The target is a pre-rRNA-processing protein TSR2 homolog from a flowering plant (Pentapetalae), possibly a single domain of it. The site combines a helical face with a short strand and nearby loops.

Target sequence: MEPINVEKSRHGCLEQGISAVLSRWNGLEMAVQNQWGGRDSTRKAQQLSADILSWFSQSKAPPYVEDLENLLHERMLLSFNTDIEDGSIEEISNLNLECGRTIDDCT

Starting design, a 91-residue minibinder: QIYRIRKGKHKSMKEQDENFQVVPFRNSKGNINIIIYDKKKGKRYYTRLTKDGKFEIRNENGEYEPLSKEELIKIAKSVGAEKLVEWIKQQ

Here is the predicted structure of the unmutated complex.
């Protein structure tokens, strides 16, 4: 049984990893900078990070990468009115899944 | 207005109301994925039109199975997705 402080560290590590991945996603950056989600675009980008973190906590192990791809397509289209077809959703999805696997290896 | 990163000419059959949601997108492999969310039942249908022109639906094991055009129309009608029905008929 692991101490509660280790669990908080793993959750924070995953959250930091997800935020780092999204911060390098040019499609999301363009959507926010151009306000393609309206006046709330910055808040919606912060919410996207939280949504991915929540998805990890609800997903069965091992998670299907396609479900994360579907989540990203859905959020970009519905929250940002943005249709991303450059392959970056697949790349970003794989990078986020690496964050999940890396957390398990952080011992 | 829908902003696009990279080209895409699939018609916007994106639509929703309190009963349903339809999210279409083209993936990097050239398939047009169509996620249909029946909000009344809390059920998602993960469907696609492959680049070879075949409709498919994902099963509980994450595997895609053949789906007829008529079956997809039936699903679209059952949730009230009128734009999707018209788009399917044109394929």
């Amino acid at each position: 049984m692991e101490p509660i402080n280790v669990e908080k560290s793993r959750h924070g590590c995953l959250e930091q990893g997800i935020s780092a991945v999204l911060s390098r996603w040019n499609g999301l950056e363009m959507a926010v900078q151009n306000q393609w989600g309206g006046r709330d675009s910055t808040r919606k980008a912060q919410q996207l990070s939280a949504d991915i973190l929540s998805w990890f906590s609800q997903s069965k192990a091992p998670p299907y990468v396609e479900d994360l791809e579907n989540l990203l397509h859905e959020r970009m289209l519905l929250s940002f009115n943005t249709d991303i077809e450059d392959g970056s959703i697949e790349e970003i999805s794989n990078l986020n899944l690496e964050c999940g696997r890396t957390i398990d290896d952080c011992t | 207005q829908i902003y696009r990163i990279r080209k895409g000419k699939h018609k916007s059959m994106k639509e929703q109301d309190e009963n349903f949601q339809v999210v279409p997108f083209r993936n990097s492999k050239g398939n047009i994925n169509i996620i249909i969310y029946d909000k009344k039942k809390g059920k998602r249908y993960y469907t696609r039109l492959t680049k070879d022109g075949k409709f498919e639906i994902r099963n509980e094991n994450g595997e895609y199975e053949p789906l007829s055009k008529e079956e997809l129309i039936k699903i679209a009608k059952s949730v009230g997705a009128e734009k999707l029905v018209e788009w399917i008929k044109q394929q």

The target's helical face mixes acidic E66, D67 and E74 with N70, H73, L77 and L78. Its strand, T82 to I84, leads into acidic E85 and D86, with W36 nearby. All structures and binding effects here are computed, not measured, and may be mistaken. Substitutions refer to the binder, and each round is compared with the running best, initially the starting design.

Round 1, N61D/Y64F, gives a large predicted loss. Binder Y64 packs and hydrogen-bonds with target E66, while loop residue N61 only grazes the target's own Y64. The variant has no reliable pose. Removing the hydroxyl or adding negative charge near an acidic surface could each be responsible.

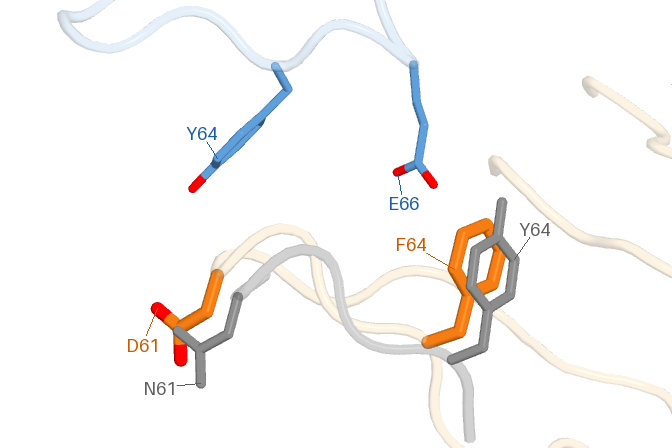
N61D/Y64F near target Y64 and E66, with old side chains gray, new ones orange and target residues blue. The close-ups each come from a single predicted structure, whose polar contacts are dashed; only those that persist from model to model count as bonds in the text.

In round 2, K14D/I35Y is predicted to bind much worse. Loop residue K14 lies against target L77 and strand residue I35 against target N70, and the variant cannot be placed with confidence. Aspartate reverses a charge and tyrosine adds bulk, but their effects cannot be separated.

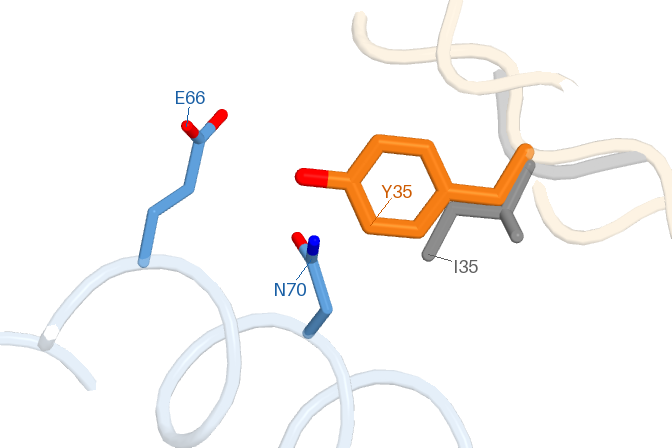
I35Y, overlaid on the earlier pose, with target E66 and N70.

K7N, in round 3, underperforms badly in silico. This loop lysine makes only marginal contact with target E85, yet no dependable pose emerges without it. Its charge may matter at longer range, although the contacts do not explain so large an effect.

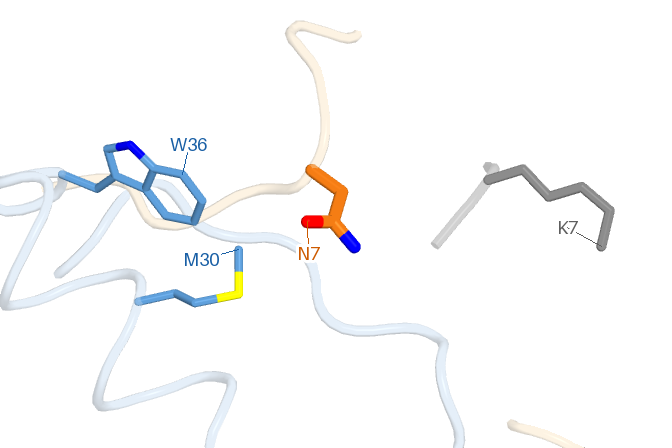
K7N, overlaid on the earlier pose, with target M30 and W36.

Round 4 introduces V23Y/E60D, a far poorer predicted binder. V23, on the third strand, nestles against target E74, L77 and L78, whereas loop residue E60 has no lasting contact. The variant's placement is uncertain. Crowding by tyrosine is plausible, though the aspartate may contribute.

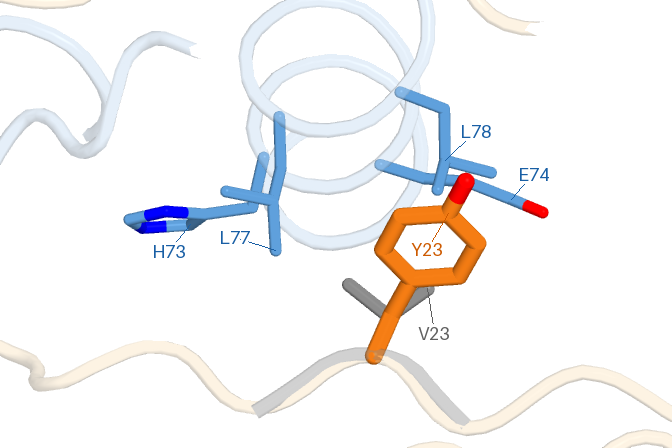
V23Y, overlaid on the earlier pose, with target H73, E74, L77 and L78.

For Y64E, in round 5, the predicted effect is strongly negative, again without a credible pose. Glutamate replaces the binder ring that packs on target E66 and sets like charges side by side. It shares with the phenylalanine of round 1 the lack of a hydroxyl, suggesting that this hydrogen bond matters.

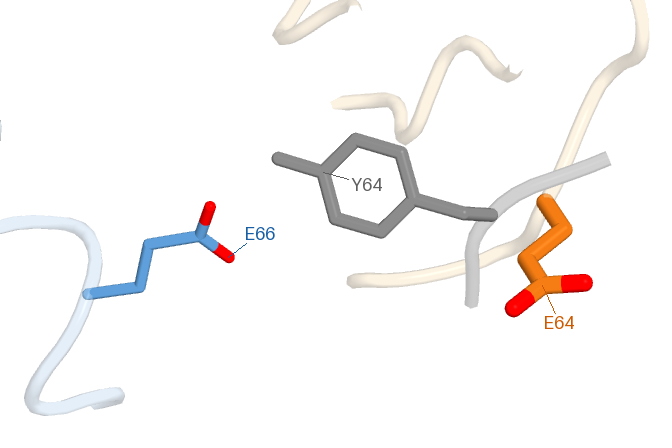
Y64E, overlaid on the earlier pose, with target E66.

Round 6 tests K83E and yields a large predicted loss. This position, in the binder's second helix, has no persistent target contact as either residue, and binder F25 even gains packing on target N70. The contacts offer no explanation, though a less positive binder may suit the acidic site less well.

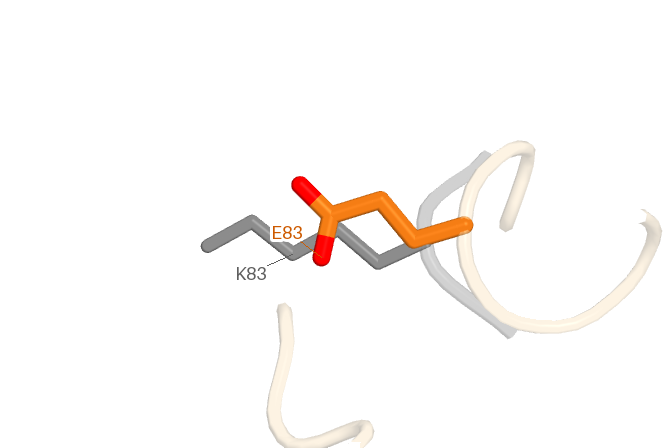
K83E, with no target residue close enough to be drawn.

R6K/N27Y, in round 7, is predicted to bind far worse. Loop residue R6 rests on target D86, and N27, on the third strand, just brushes target E90. The pair preserves charge and adds an aromatic ring, but with no trustworthy pose neither substitution can be singled out.

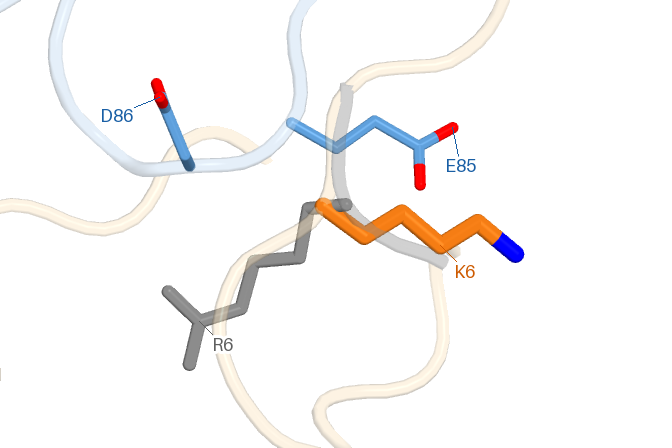
R6K with target E85 and D86.

In round 8, R6G underperforms by a wide margin in silico. Glycine gives up the packing on target D86 and only skims E85 and D86. Binder K14 trades target L77 for a salt bridge with D83, binder H10 loses its hydrogen bond to D83, and binder V23 leaves target E74. The interface rearranges, including new contacts elsewhere, so the cause may extend beyond the missing side chain.

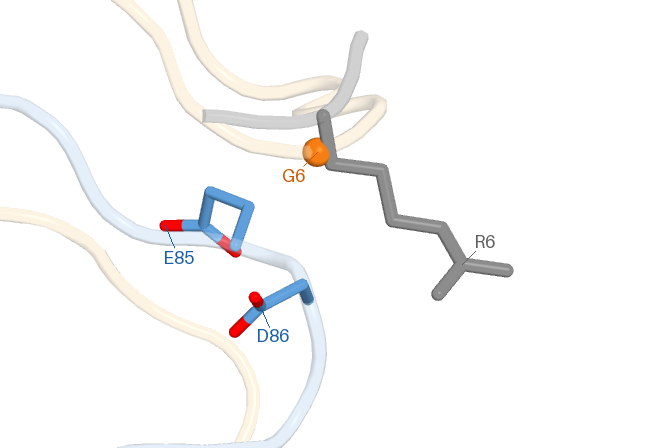
R6G with target E85 and D86.

Round 9, Y3N, gives a predicted gain and becomes the running best. Y3, on the first strand, packs on target W36 and N81 and pairs through its backbone with N81 and D83. Asparagine keeps no stable contact. Instead, binder R4 packs on target E85 and D86 and forms a backbone hydrogen bond with E85, while binder I5 leaves target W36 and T82. The strand appears to shift register, which may account for the gain.

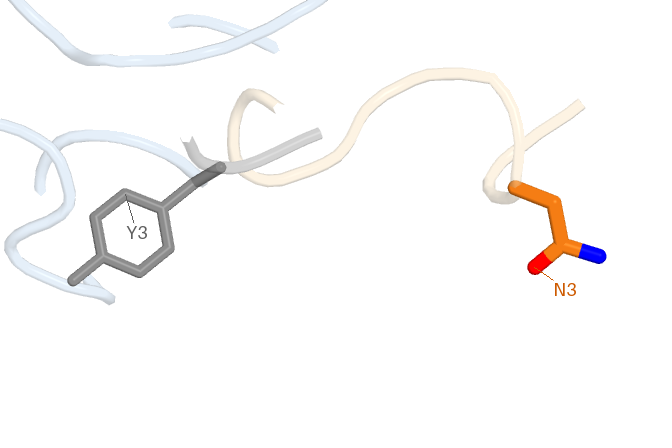
Y3N, with the old binder overlaid on the new pose and no target residue close enough to be drawn.

F25N/I35W, in round 10, is a much poorer predicted binder. Binder F25 covers target N70 and H73, and I35 on the adjacent strand also meets N70. The variant yields no convincing pose. Shrinking one side chain while enlarging the other may spoil their shared fit against the helix.

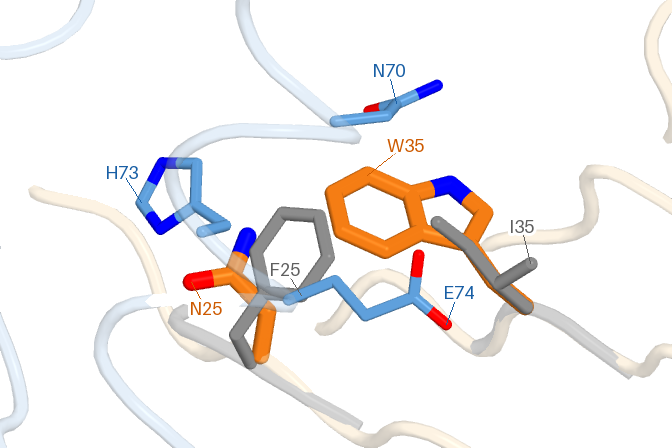
F25N/I35W, overlaid on the earlier pose, with target N70, H73 and E74.

In round 11, N3Y/S28K outperforms the running best in silico and replaces it. The restored tyrosine now packs on target E85 and D86, away from its original partners. In the loop, S28 hydrogen-bonds to target E90, and K28 does so through its backbone while also packing against it. Binder K11 gains a salt bridge to target E85. Either substitution could drive this step, but the design now differs from the start only by S28K, which suggests that lysine suits this acidic edge.

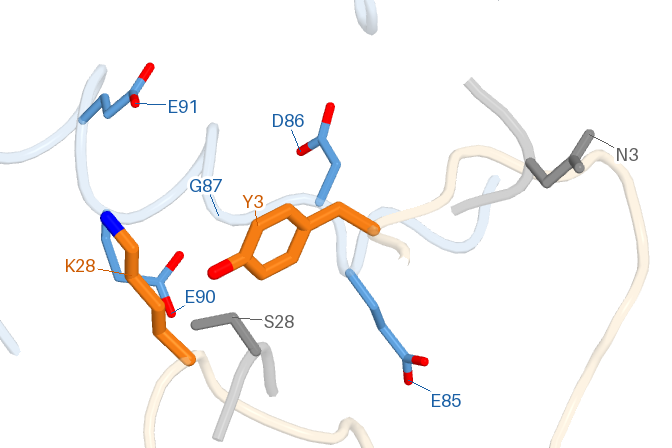
N3Y/S28K with target E85, D86, G87, E90 and E91.

Round 12, R58Q, brings a large predicted loss. R58, on the sixth strand, forms salt bridges with both target E66 and D67, and the variant lacks a well-defined pose. Glutamine is shorter and neutral, so the result points to these charge pairs as an anchor.

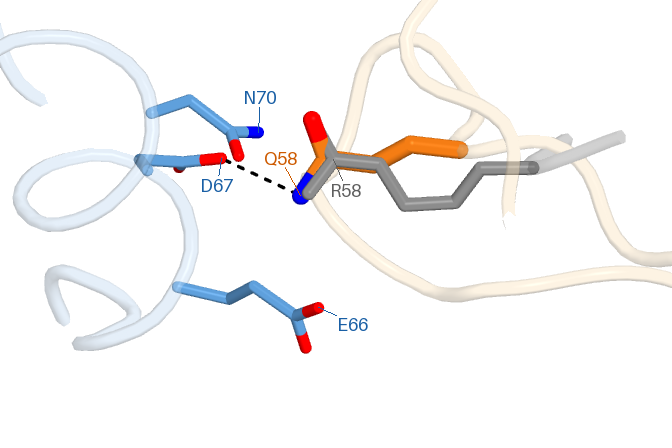
R58Q with target E66, D67 and N70.

R6G returns in round 13, is predicted to bind better, and is carried forward. In the running best, the R6 backbone pairs with target D83, whereas glycine only lightly contacts E85 and D86. The first strand regains its starting register, with binder Y3 on target W36 and binder I2 on target L77 and N81. This variant differs from that of round 8 only by S28K, so the value of glycine appears to depend on that lysine.

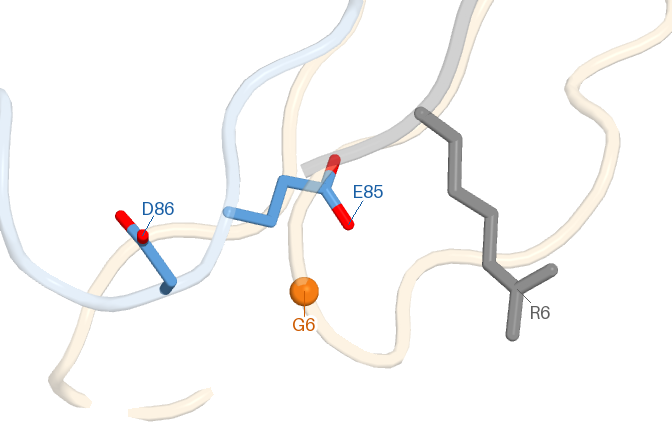
R6G, with the old binder overlaid on the new pose, beside target E85 and D86.

For I5Y, in round 14, the predicted effect is negative. Binder I5 fits among target G27, W36, T82, I84 and D86, and its backbone pairs with D83 and E85. Tyrosine retains only a glancing contact with W36, and binder K11 loses its salt bridges to target D83 and E85. The ring is probably too large for this pocket.

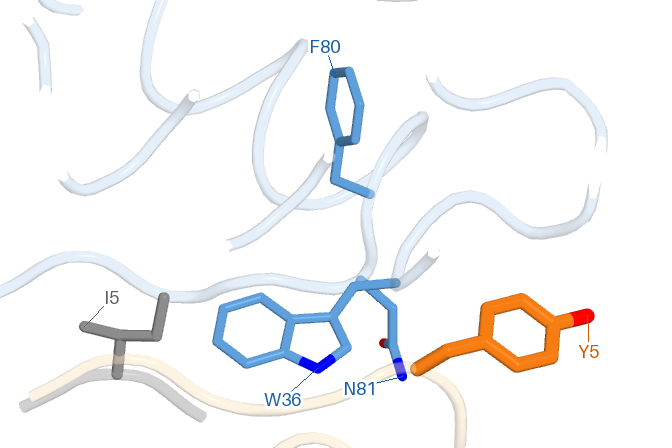
I5Y, with the old binder overlaid on the new pose, beside target W36, F80 and N81.

Round 15, K11R, leaves predicted binding essentially unchanged, and the lysine stays. In this loop, K11 bridges to target D83 and E85, while arginine reaches only E85. Positive charge may matter more here than the exact pairing.

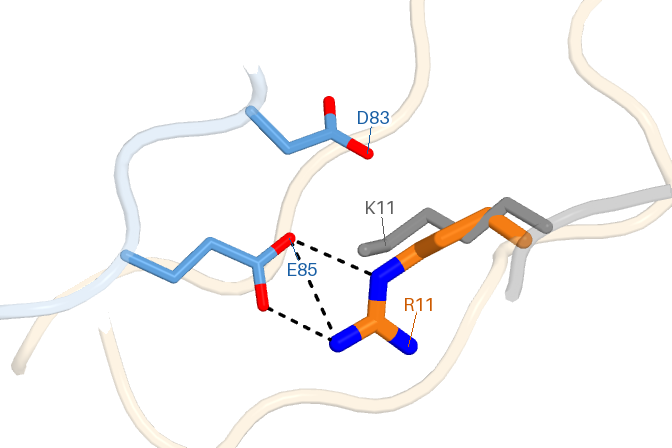
K11R with target D83 and E85.

V23I, in round 16, is predicted to bind much worse. Isoleucine keeps the packing on target E74 and L77 but loses L78, and both salt bridges of binder K11 disappear. One extra carbon may be enough to displace the binder, consistent with the tyrosine variant in round 4.

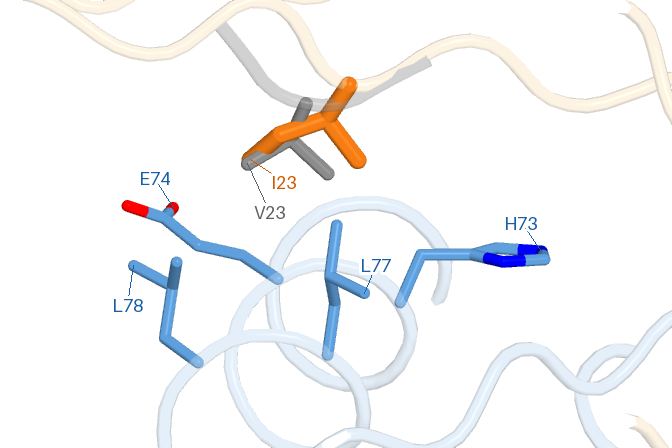
V23I with target H73, E74, L77 and L78.

In round 17, R26K/I35L produces a large predicted loss. On the third strand, R26 makes a backbone hydrogen bond to target E85, whereas lysine merely grazes E90. Leucine at 35 keeps target E74 but loses N70. Binder V23 also loses target E74 and L78, and binder R58 its bridge to target E66. These conservative substitutions seem to unsettle the wider interface, though their shares are unknown.

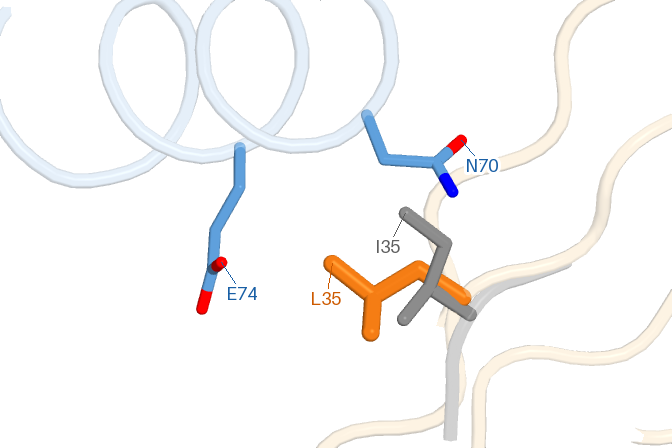
I35L with target N70 and E74.

The best design overall comes from round 13 and differs from the start by R6G/S28K. It is a far better predicted binder, with a confidently modelled interface.

Final sequence: QIYRIGKGKHKSMKEQDENFQVVPFRNKKGNINIIIYDKKKGKRYYTRLTKDGKFEIRNENGEYEPLSKEELIKIAKSVGAEKLVEWIKQQ

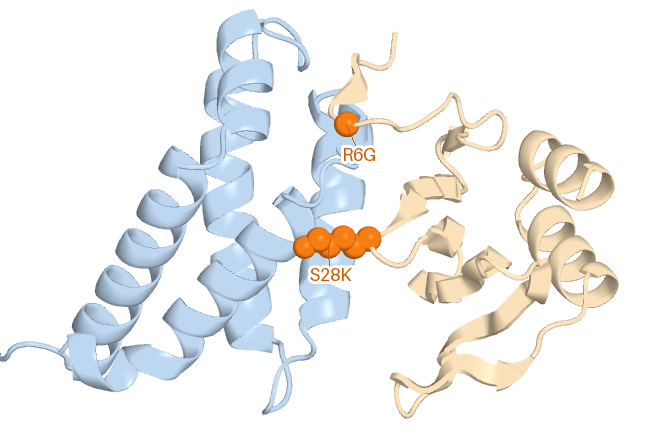
The final complex, with the target pale blue, the binder pale orange and side chains that differ from the start as orange spheres.

The predictions favor a binder that pairs a strand with the target's N81 to E85 segment and lays a sheet across its helical face. In the best model, binder Y3 and I5 supply the backbone pairing and pack on target W36, with isoleucine preferred to tyrosine at 5. Against the helix, binder position 23 favors a small valine beside target L77 and L78, supported by F25 and I35, although those two are only varied in paired substitutions.

The predictions also favor positive side chains facing the acidic groups: binder R58 at target E66 and D67, R44 at E74, R4 at D83, lysine or arginine at 11 near E85, and K28 at E90. Binder Y64 adds a hydrogen bond to target E66, and glycine at 6 helps only alongside K28. The computed results argue against enlarging the packed residues at 5 and 23, replacing binder Y64 with an acid, or removing the charge of binder R58, K7 or K83, even though the last two make little or no direct contact.